The binder covers a patch on a BFN domain-containing protein from Amnibacterium where a helix, a short strand and nearby loops present a mix of nonpolar and charged side chains. The binder is a nanobody, and residues are numbered sequentially along each chain.

Target: MIPVEFERVDLRDGRGVIWLASSAQHDGAGFRLPVWVGDREAAVVQIAADGLRSARPLTIDLLQRVLHDFDLRLIDVAITAVQEGLLHAALTIEDGTRRRAVDCRPSDALALALRERAPIAVAPEVAHTAGVPLD

Starting nanobody: EVQLVESGGGLVQPGGSLRLSCVGSGRIFNFMTVGWYRQAPGQEPEFLARITSNGGTKYADSVKGRFTISRDLAKSTVYLQMDYLKPEDTAVYYCNAEFRYIDLEAWGQGTQVTVSS

Modelled complex:
């Protein structure tokens, strides 16, 4: 797994792209991963990145509350695969001593990671297939 | 909370121009629909212009052709260019931002525009 950081969200024609960038310590070259999402998903990620809360909790805030109320901890999130042009993501959740992977949409994983300040990683095959050079 | 700061108001002669700026906190501002309103003493608030996150614009008939709304996403800023200003344009000008899909709205504190010789 290759560590990445959330970089930004851009809007393009009613869609969004979430940019993830490899750390400066990656083998010199580095990469960026574009995560294409709908405008609503992009906005949720941007709200999380800005540290904002809405008057009515978003679904991701409900999930965060459930994790906390049941003493579960988000360990990390990962972009695990690209299949038929779609990115797949997973949460690693810890329940005391046990860890479980939970499949979810990339936008939900990224929003939760931003809310929780959890590490983000990308599978090497995803970086190879869908990554672009830094520049 | 999203915070908005207006600037660019002031005193100007009839026929002159001003450019108002609305700077929003956080990048979520770039996803919001931003509008300009004005209110003169003893008058009802008046809608002037709005711009969507995708760049779509709408203008009130009273200012069409004289006022132009625009945005700079890199600076999280929305502008109102006001040309051929008249004494009846004298008012406090307010920026509003709102985001559909959730209950997120913000208003600035206003900037005074005075058109007189």
């Amino acid at each position: 797994m290759i560590p990445v950081e959330f970089e930004r969200v851009d809007l393009r024609d009613g869609r969004g792209v979430i940019w993830l960038a490899s750390s400066a310590q990656h083998d010199g070259a580095g990469f960026r991963l574009p995560v294409w999402v709908g405008d609503r998903e992009a906005a949720v990620v941007q709200i999380a990145a800005d540290g904002l809360r809405s008057a009515r909790p978003l679904t991701i805030d409900l999930l965060q509350r459930v994790l906390h109320d049941f003493d579960l901890r988000l360990i990390d999130v990962a972009i695990t695969a690209v299949q038929e042009g779609l990115l797949h993501a997973a949460l690693t959740i810890e329940d005391g001593t046990r860890r479980r992977a939970v499949d979810c949409r990339p936008s939900d994983a990224l929003a939760l990671a931003l809310r929780e300040r959890a590490p983000i990683a990308v599978a090497p095959e995803v970086a190879h297939t869908a990554g672009v050079p830094l520049d | 909370e999203v915070q908005l700061v207006e600037s660019g108001g002031g005193l100007v002669q009839p026929g002159g121009s001003l450019r108002l700026s609305c700077v929003g906190s956080g990048r979520i501002f770039n996803f919001m629909t931003v509008g300009w309103y004005r209110q003169a003493p003893g008058q009802e608030p008046e809608f002037l212009a709005r711009i969507t996150s995708n760049g779509g614009t709408k203008y009130a008939d009273s200012v069409k052709g004289r006022f132009t709304i625009s945005r700079d996403l890199a600076k999280s800023t929305v502008y109102l260019q006001m040309d051929y200003l008249k004494p009846e344009d004298t008012a406090v000008y307010y920026c509003n931002a709102e985001f559909r899909y959730i209950d997120l709205e913000a208003w600035g504190q206003g900037t005074q525009v005075t058109v007189s010789s």

At the start, the nanobody's CDR1 loop bridges the target's strand (V9 to L11) and helix (A42 to D50), while CDR3 meets the helix at R40 and A43. Every structure here is computed rather than measured, as is every gain, loss or tie. Each round edits the baseline, meaning the best design so far.

## Round 1: N54G

N54, in CDR2, only grazes target D13 and G14. With its side chain removed, the design scores level with the baseline, and the edit is not kept. Glycine makes no lasting contact, which suggests that the asparagine contributes little.

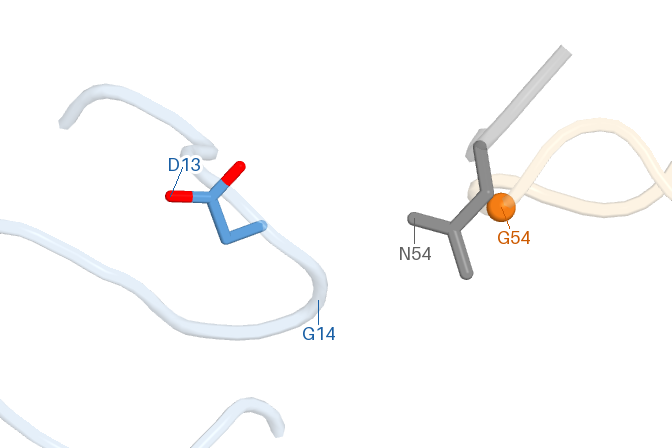
N54G is shown beside target D13 and G14, with the old side chain gray, the new residue orange and target residues blue. Dashes in these pictures mark polar contacts in a single prediction; the discussion ignores those that don't recur across predictions.

## Round 2: I28N

I28, in CDR1, rests against target Q46 and I47, and its backbone hydrogen-bonds to target D50. Asparagine here scores far below the baseline. No reliable binding pose emerges, plausibly because a polar amide is a poor partner for the nonpolar I47.

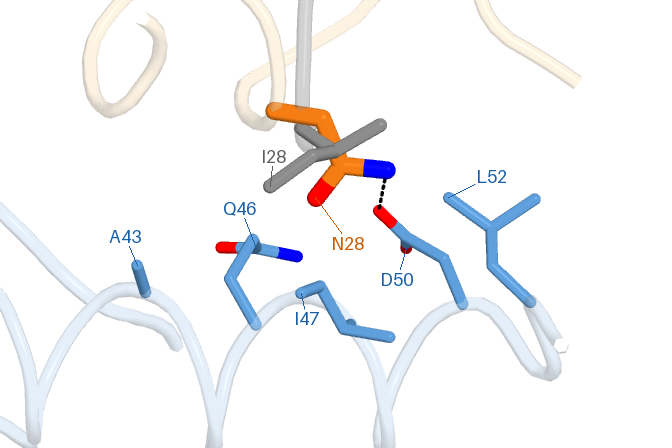
I28N is shown with target Q46, I47, D50 and L52.

## Round 3: I28L and N54Y

Leucine reshapes the side chain lying against target Q46 and I47, while tyrosine adds a ring near target D13 and G14. The pair underperforms in silico. The nanobody's placement becomes uncertain, and neither edit can be blamed alone.

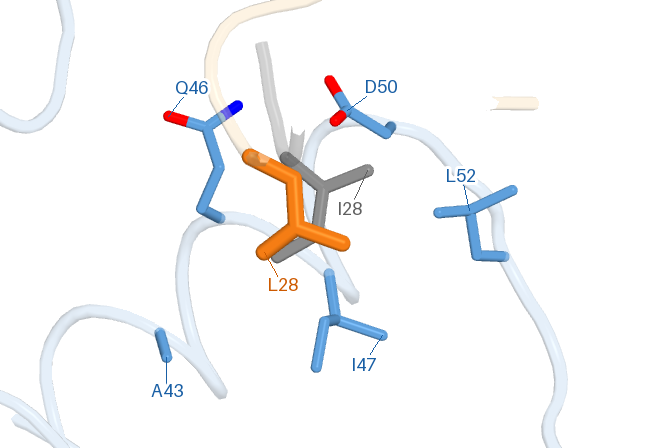
I28L is shown near target Q46, I47 and L52.

## Round 4: R27P and I102L

R27, in CDR1, forms a salt bridge with target D10, hydrogen-bonds to the backbone of V9, touches Q46 and bonds to D50 through its own backbone. I102, in CDR3, brushes target I47 and L58. Together the edits are predicted to destabilize the complex greatly, leaving no dependable pose. Proline's lack of charge and restricted backbone are likely causes, though the edits are not separated.

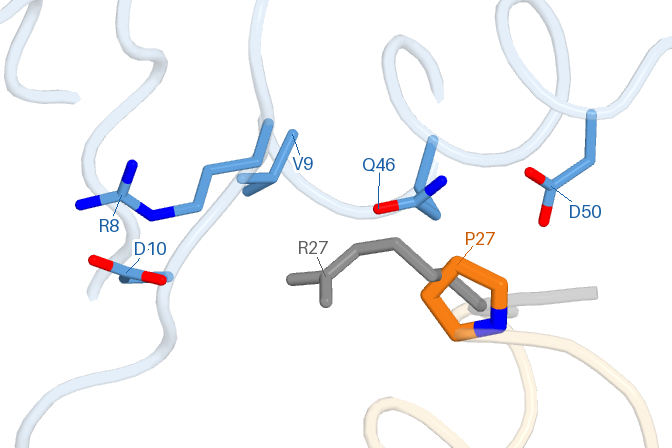
R27P is shown with target V9, D10, Q46 and D50.

## Round 5: N54I

Isoleucine replaces the asparagine that skims target D13 and G14. This design outperforms the baseline in silico, and N54I is carried forward. I54 settles against G14, where the absence of a side chain may leave room for a compact nonpolar group. Elsewhere, binder F99 reaches target I47 and binder D103 gains a backbone-to-backbone hydrogen bond with target A55, while binder R27 loses its bond to D50. Part of the benefit may therefore be indirect.

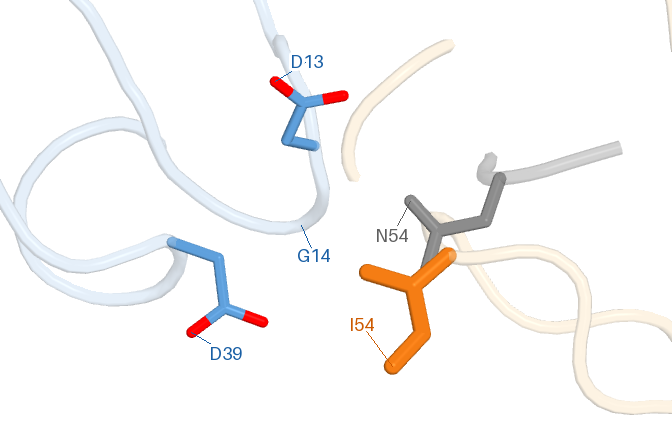
N54I is shown near target D13, G14 and D39.

## Round 6: F31I

F31, in CDR1, spans the target's strand (V9, L11) and helix (A42, A43, Q46). Isoleucine scores below the baseline. It no longer reaches V9 or A42, and binder R27 loses its bonds to target V9 and D10. The ring seems to fill this space in a way that also supports the neighboring polar contacts.

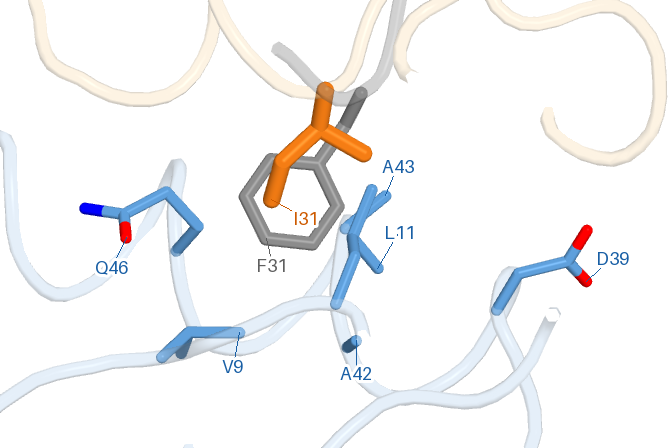
F31I is shown among target V9, L11, A42, A43 and Q46.

## Round 7: D103R

D103, in CDR3, lies against target A55 and R56 and shares a backbone hydrogen bond with A55. Reversing its charge is predicted to destabilize the complex. The arginine holds no steady contact, perhaps because target R56 repels it.

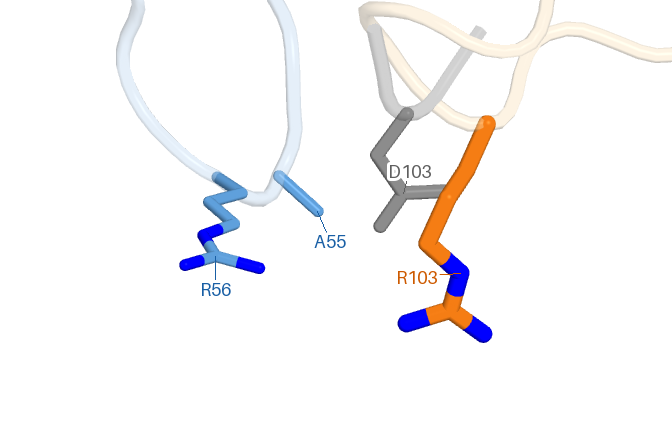
D103R is shown beside target A55 and R56.

## Round 8: F31Y

This edit adds a hydroxyl to the ring nestled among target V9, L11, A42, A43 and Q46. The design scores far below the baseline and has no trustworthy pose. A snug, mostly nonpolar site probably offers the hydroxyl neither room nor a good hydrogen-bond partner.

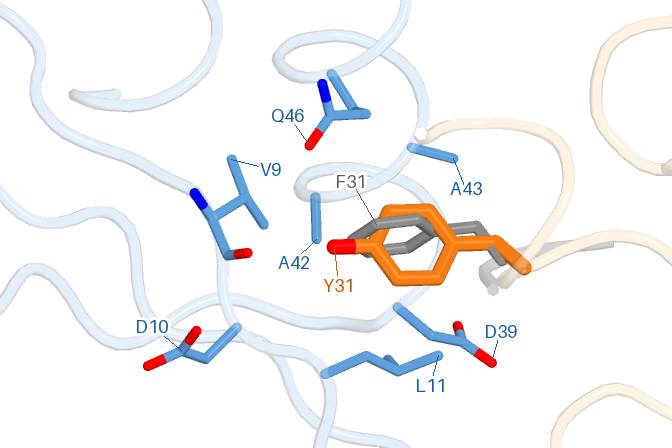
F31Y is shown with target V9, L11, A42, A43 and Q46.

## Round 9: R27V

Valine replaces the arginine that bonds to target V9 and D10 and leans on Q46. It underperforms in silico. Of those contacts only Q46 remains, and binder D103 also leaves target A55 and R56. The likely reason is that a short, uncharged side chain cannot supply arginine's bonds to the strand.

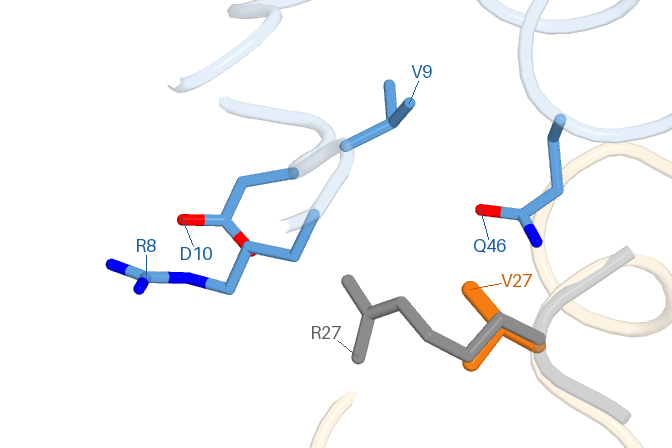
R27V is shown near target R8, V9, D10 and Q46.

## Round 10: R27I and I54Y

These edits change the arginine tied to target V9 and D10 and the isoleucine resting on target G14. A large destabilization is predicted. With no credible pose there are no contacts to read, but lost bonds to the strand and added bulk in CDR2 may both contribute.

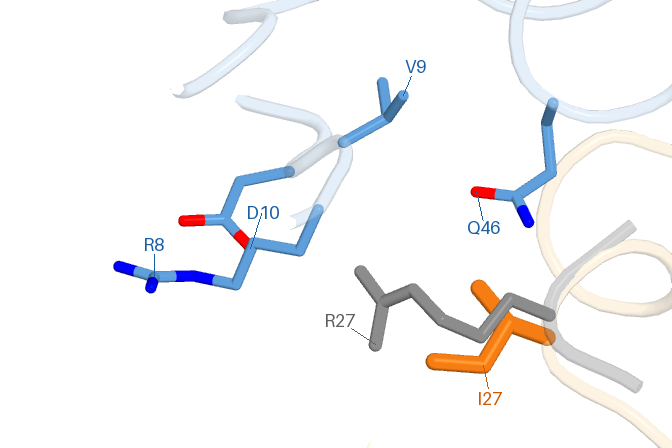
R27I is shown with target R8, V9, D10 and Q46.

## Round 11: I54W

Tryptophan takes the place of the isoleucine against target G14. The result scores below the baseline. W54 finds no stable contact, and the CDR3 contacts gained in round 5 disappear. Hydrophobicity alone appears insufficient here, as the double ring may be too large to sit where isoleucine does.

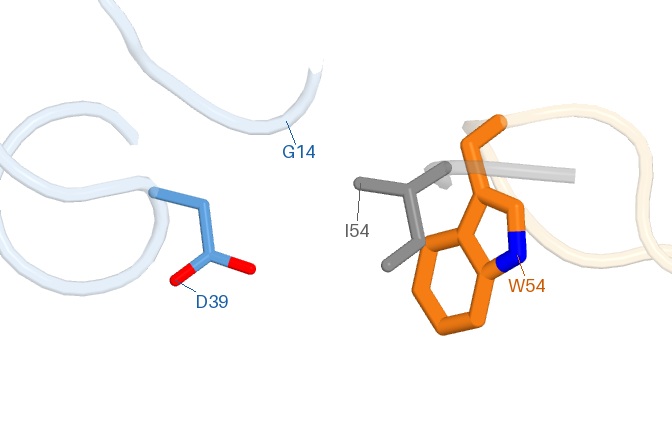
I54W is shown beside target G14 and D39.

## Round 12: R27Y

Tyrosine replaces the arginine that engages target V9, D10 and Q46. In silico, it underperforms. The ring just brushes Q46, and binder I28 slips off target I47. Since both small and large neutral residues fall short, arginine's charge and hydrogen bonding probably matter more than its size.

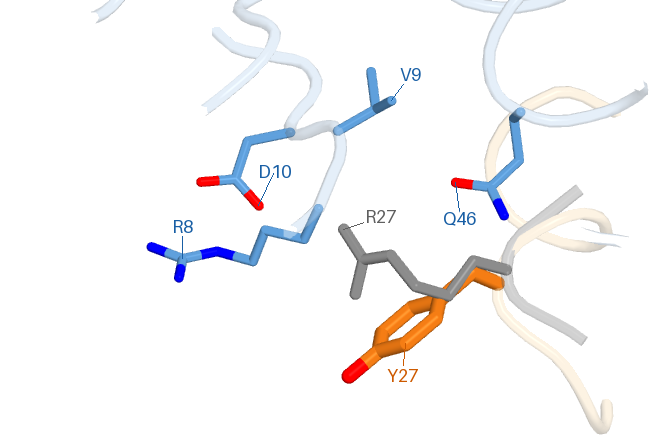
R27Y is shown near target V9, D10 and Q46.

## Round 13: I102V

In the current baseline, I102 sits against target I47 and L58. Trimming it by one carbon is predicted to destabilize the complex. Valine keeps L58 but loses I47, and binder D103 lets go of target A55. Isoleucine's extra reach seems to let it bridge both nonpolar residues.

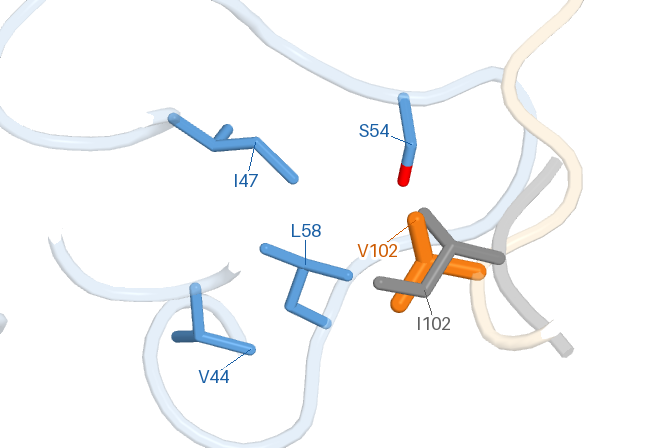
I102V is shown with target V44, I47, S54 and L58.

## Round 14: I28L and Y101L

I28 contacts target Q46, I47 and L52, while Y101, in CDR3, lies along target R40. With leucine at both positions, the design scores about the same as the baseline, which stays in place. L28 touches its neighbors only lightly, and L101 turns to target I47 and L58. A loss in one loop may offset a gain in the other, or both edits may be nearly neutral.

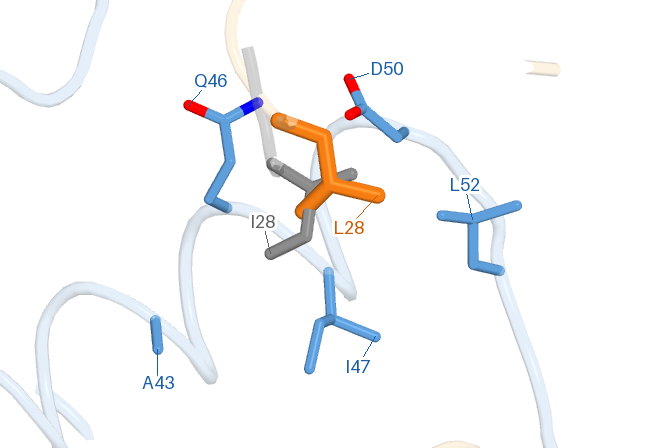
I28L is shown beside target Q46, I47, D50 and L52.

## Round 15: I54Y and I102W

Aromatic rings replace two isoleucines, one on target G14 and the other on target I47 and L58. The combination scores below the baseline. Y54 makes no persistent contact, and W102 meets target V44 and L58 but leaves I47. Either could be responsible, as the losses echo rounds 11 and 13.

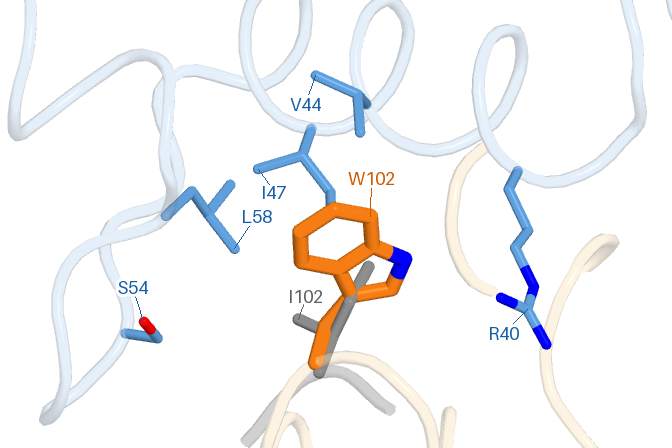
I102W is shown among target R40, V44, I47 and L58.

## Round 16: S53K

S53, in CDR2, scarcely reaches target L11 and D39. Lysine is predicted to stabilize the complex, so S53K joins N54I in the baseline. K53 lies against both residues and forms a salt bridge with D39. Its long chain probably suits L11 while delivering a positive charge to the acid. Binder I54 now touches D39 too, and binder Y101 moves from target R40 to I47 and L58, although binder D103 loses its hydrogen bond to target A55.

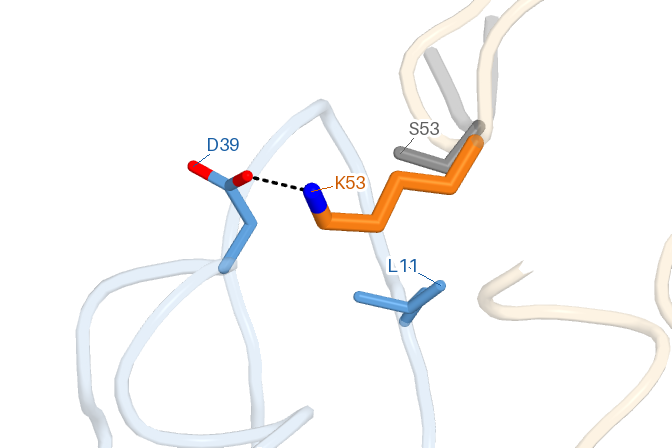
S53K is shown with target L11 and D39.

## Round 17: F99L and Y101I

In CDR3, F99 contacts target A43 and I47, and Y101 contacts target I47 and L58. Exchanging both rings for aliphatic side chains scores far above the baseline, and both edits are kept. L99 and I101 each retain only I47, so the contacts do not explain the gain. Smaller side chains may let the loop seat more comfortably, but neither edit can be credited alone.

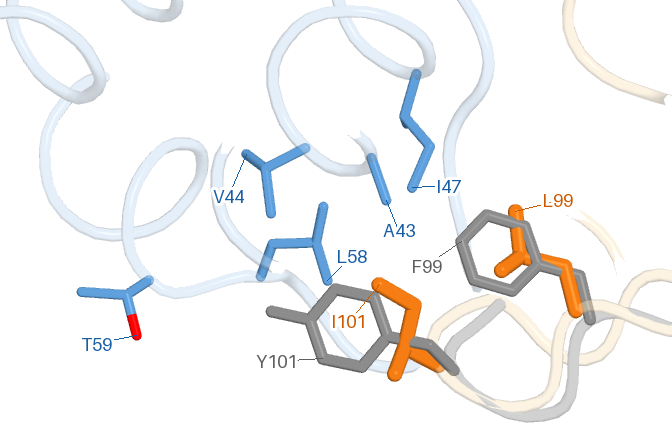
F99L and Y101I are shown near target A43, V44, I47 and L58.

## The resulting design

The best design overall carries S53K, N54I, F99L and Y101I. It scores far above the starting nanobody, and its interface is predicted with confidence.

Final nanobody: EVQLVESGGGLVQPGGSLRLSCVGSGRIFNFMTVGWYRQAPGQEPEFLARITKIGGTKYADSVKGRFTISRDLAKSTVYLQMDYLKPEDTAVYYCNAELRIIDLEAWGQGTQVTVSS

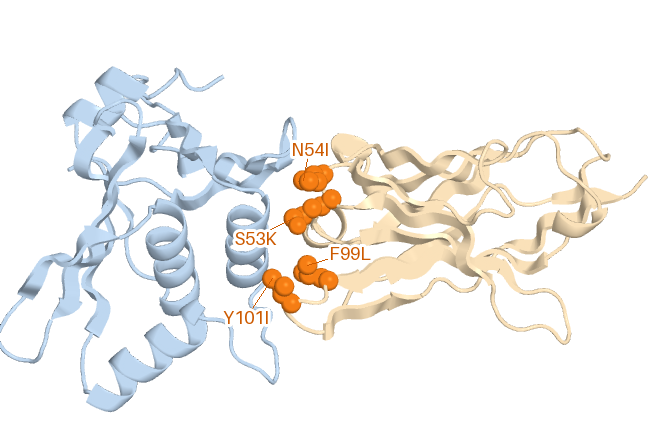
The whole final complex is shown with the target pale blue, the binder pale orange and side chains that differ from the start as orange spheres.

## What this target wants from a binder

In CDR1, the predictions favor keeping the original residues. R27 bonds to target V9 and D10 despite the like charge of target R8 nearby, I28 covers target Q46, I47 and L52, and F31 fills the space between strand and helix. In CDR2, they favor lysine at 53 to pair with target D39, and a compact nonpolar residue, isoleucine, at 54 against target G14. In CDR3, they favor aliphatic side chains gathered around target I47: L99 and I101, tested as a pair, and I102, which also reaches target L52, S54 and L58.

The same predictions argue against a neutral residue at binder position 27, asparagine at 28, a smaller or hydroxyl-bearing side chain at 31, large rings at 54, a shorter side chain at 102 and arginine at 103.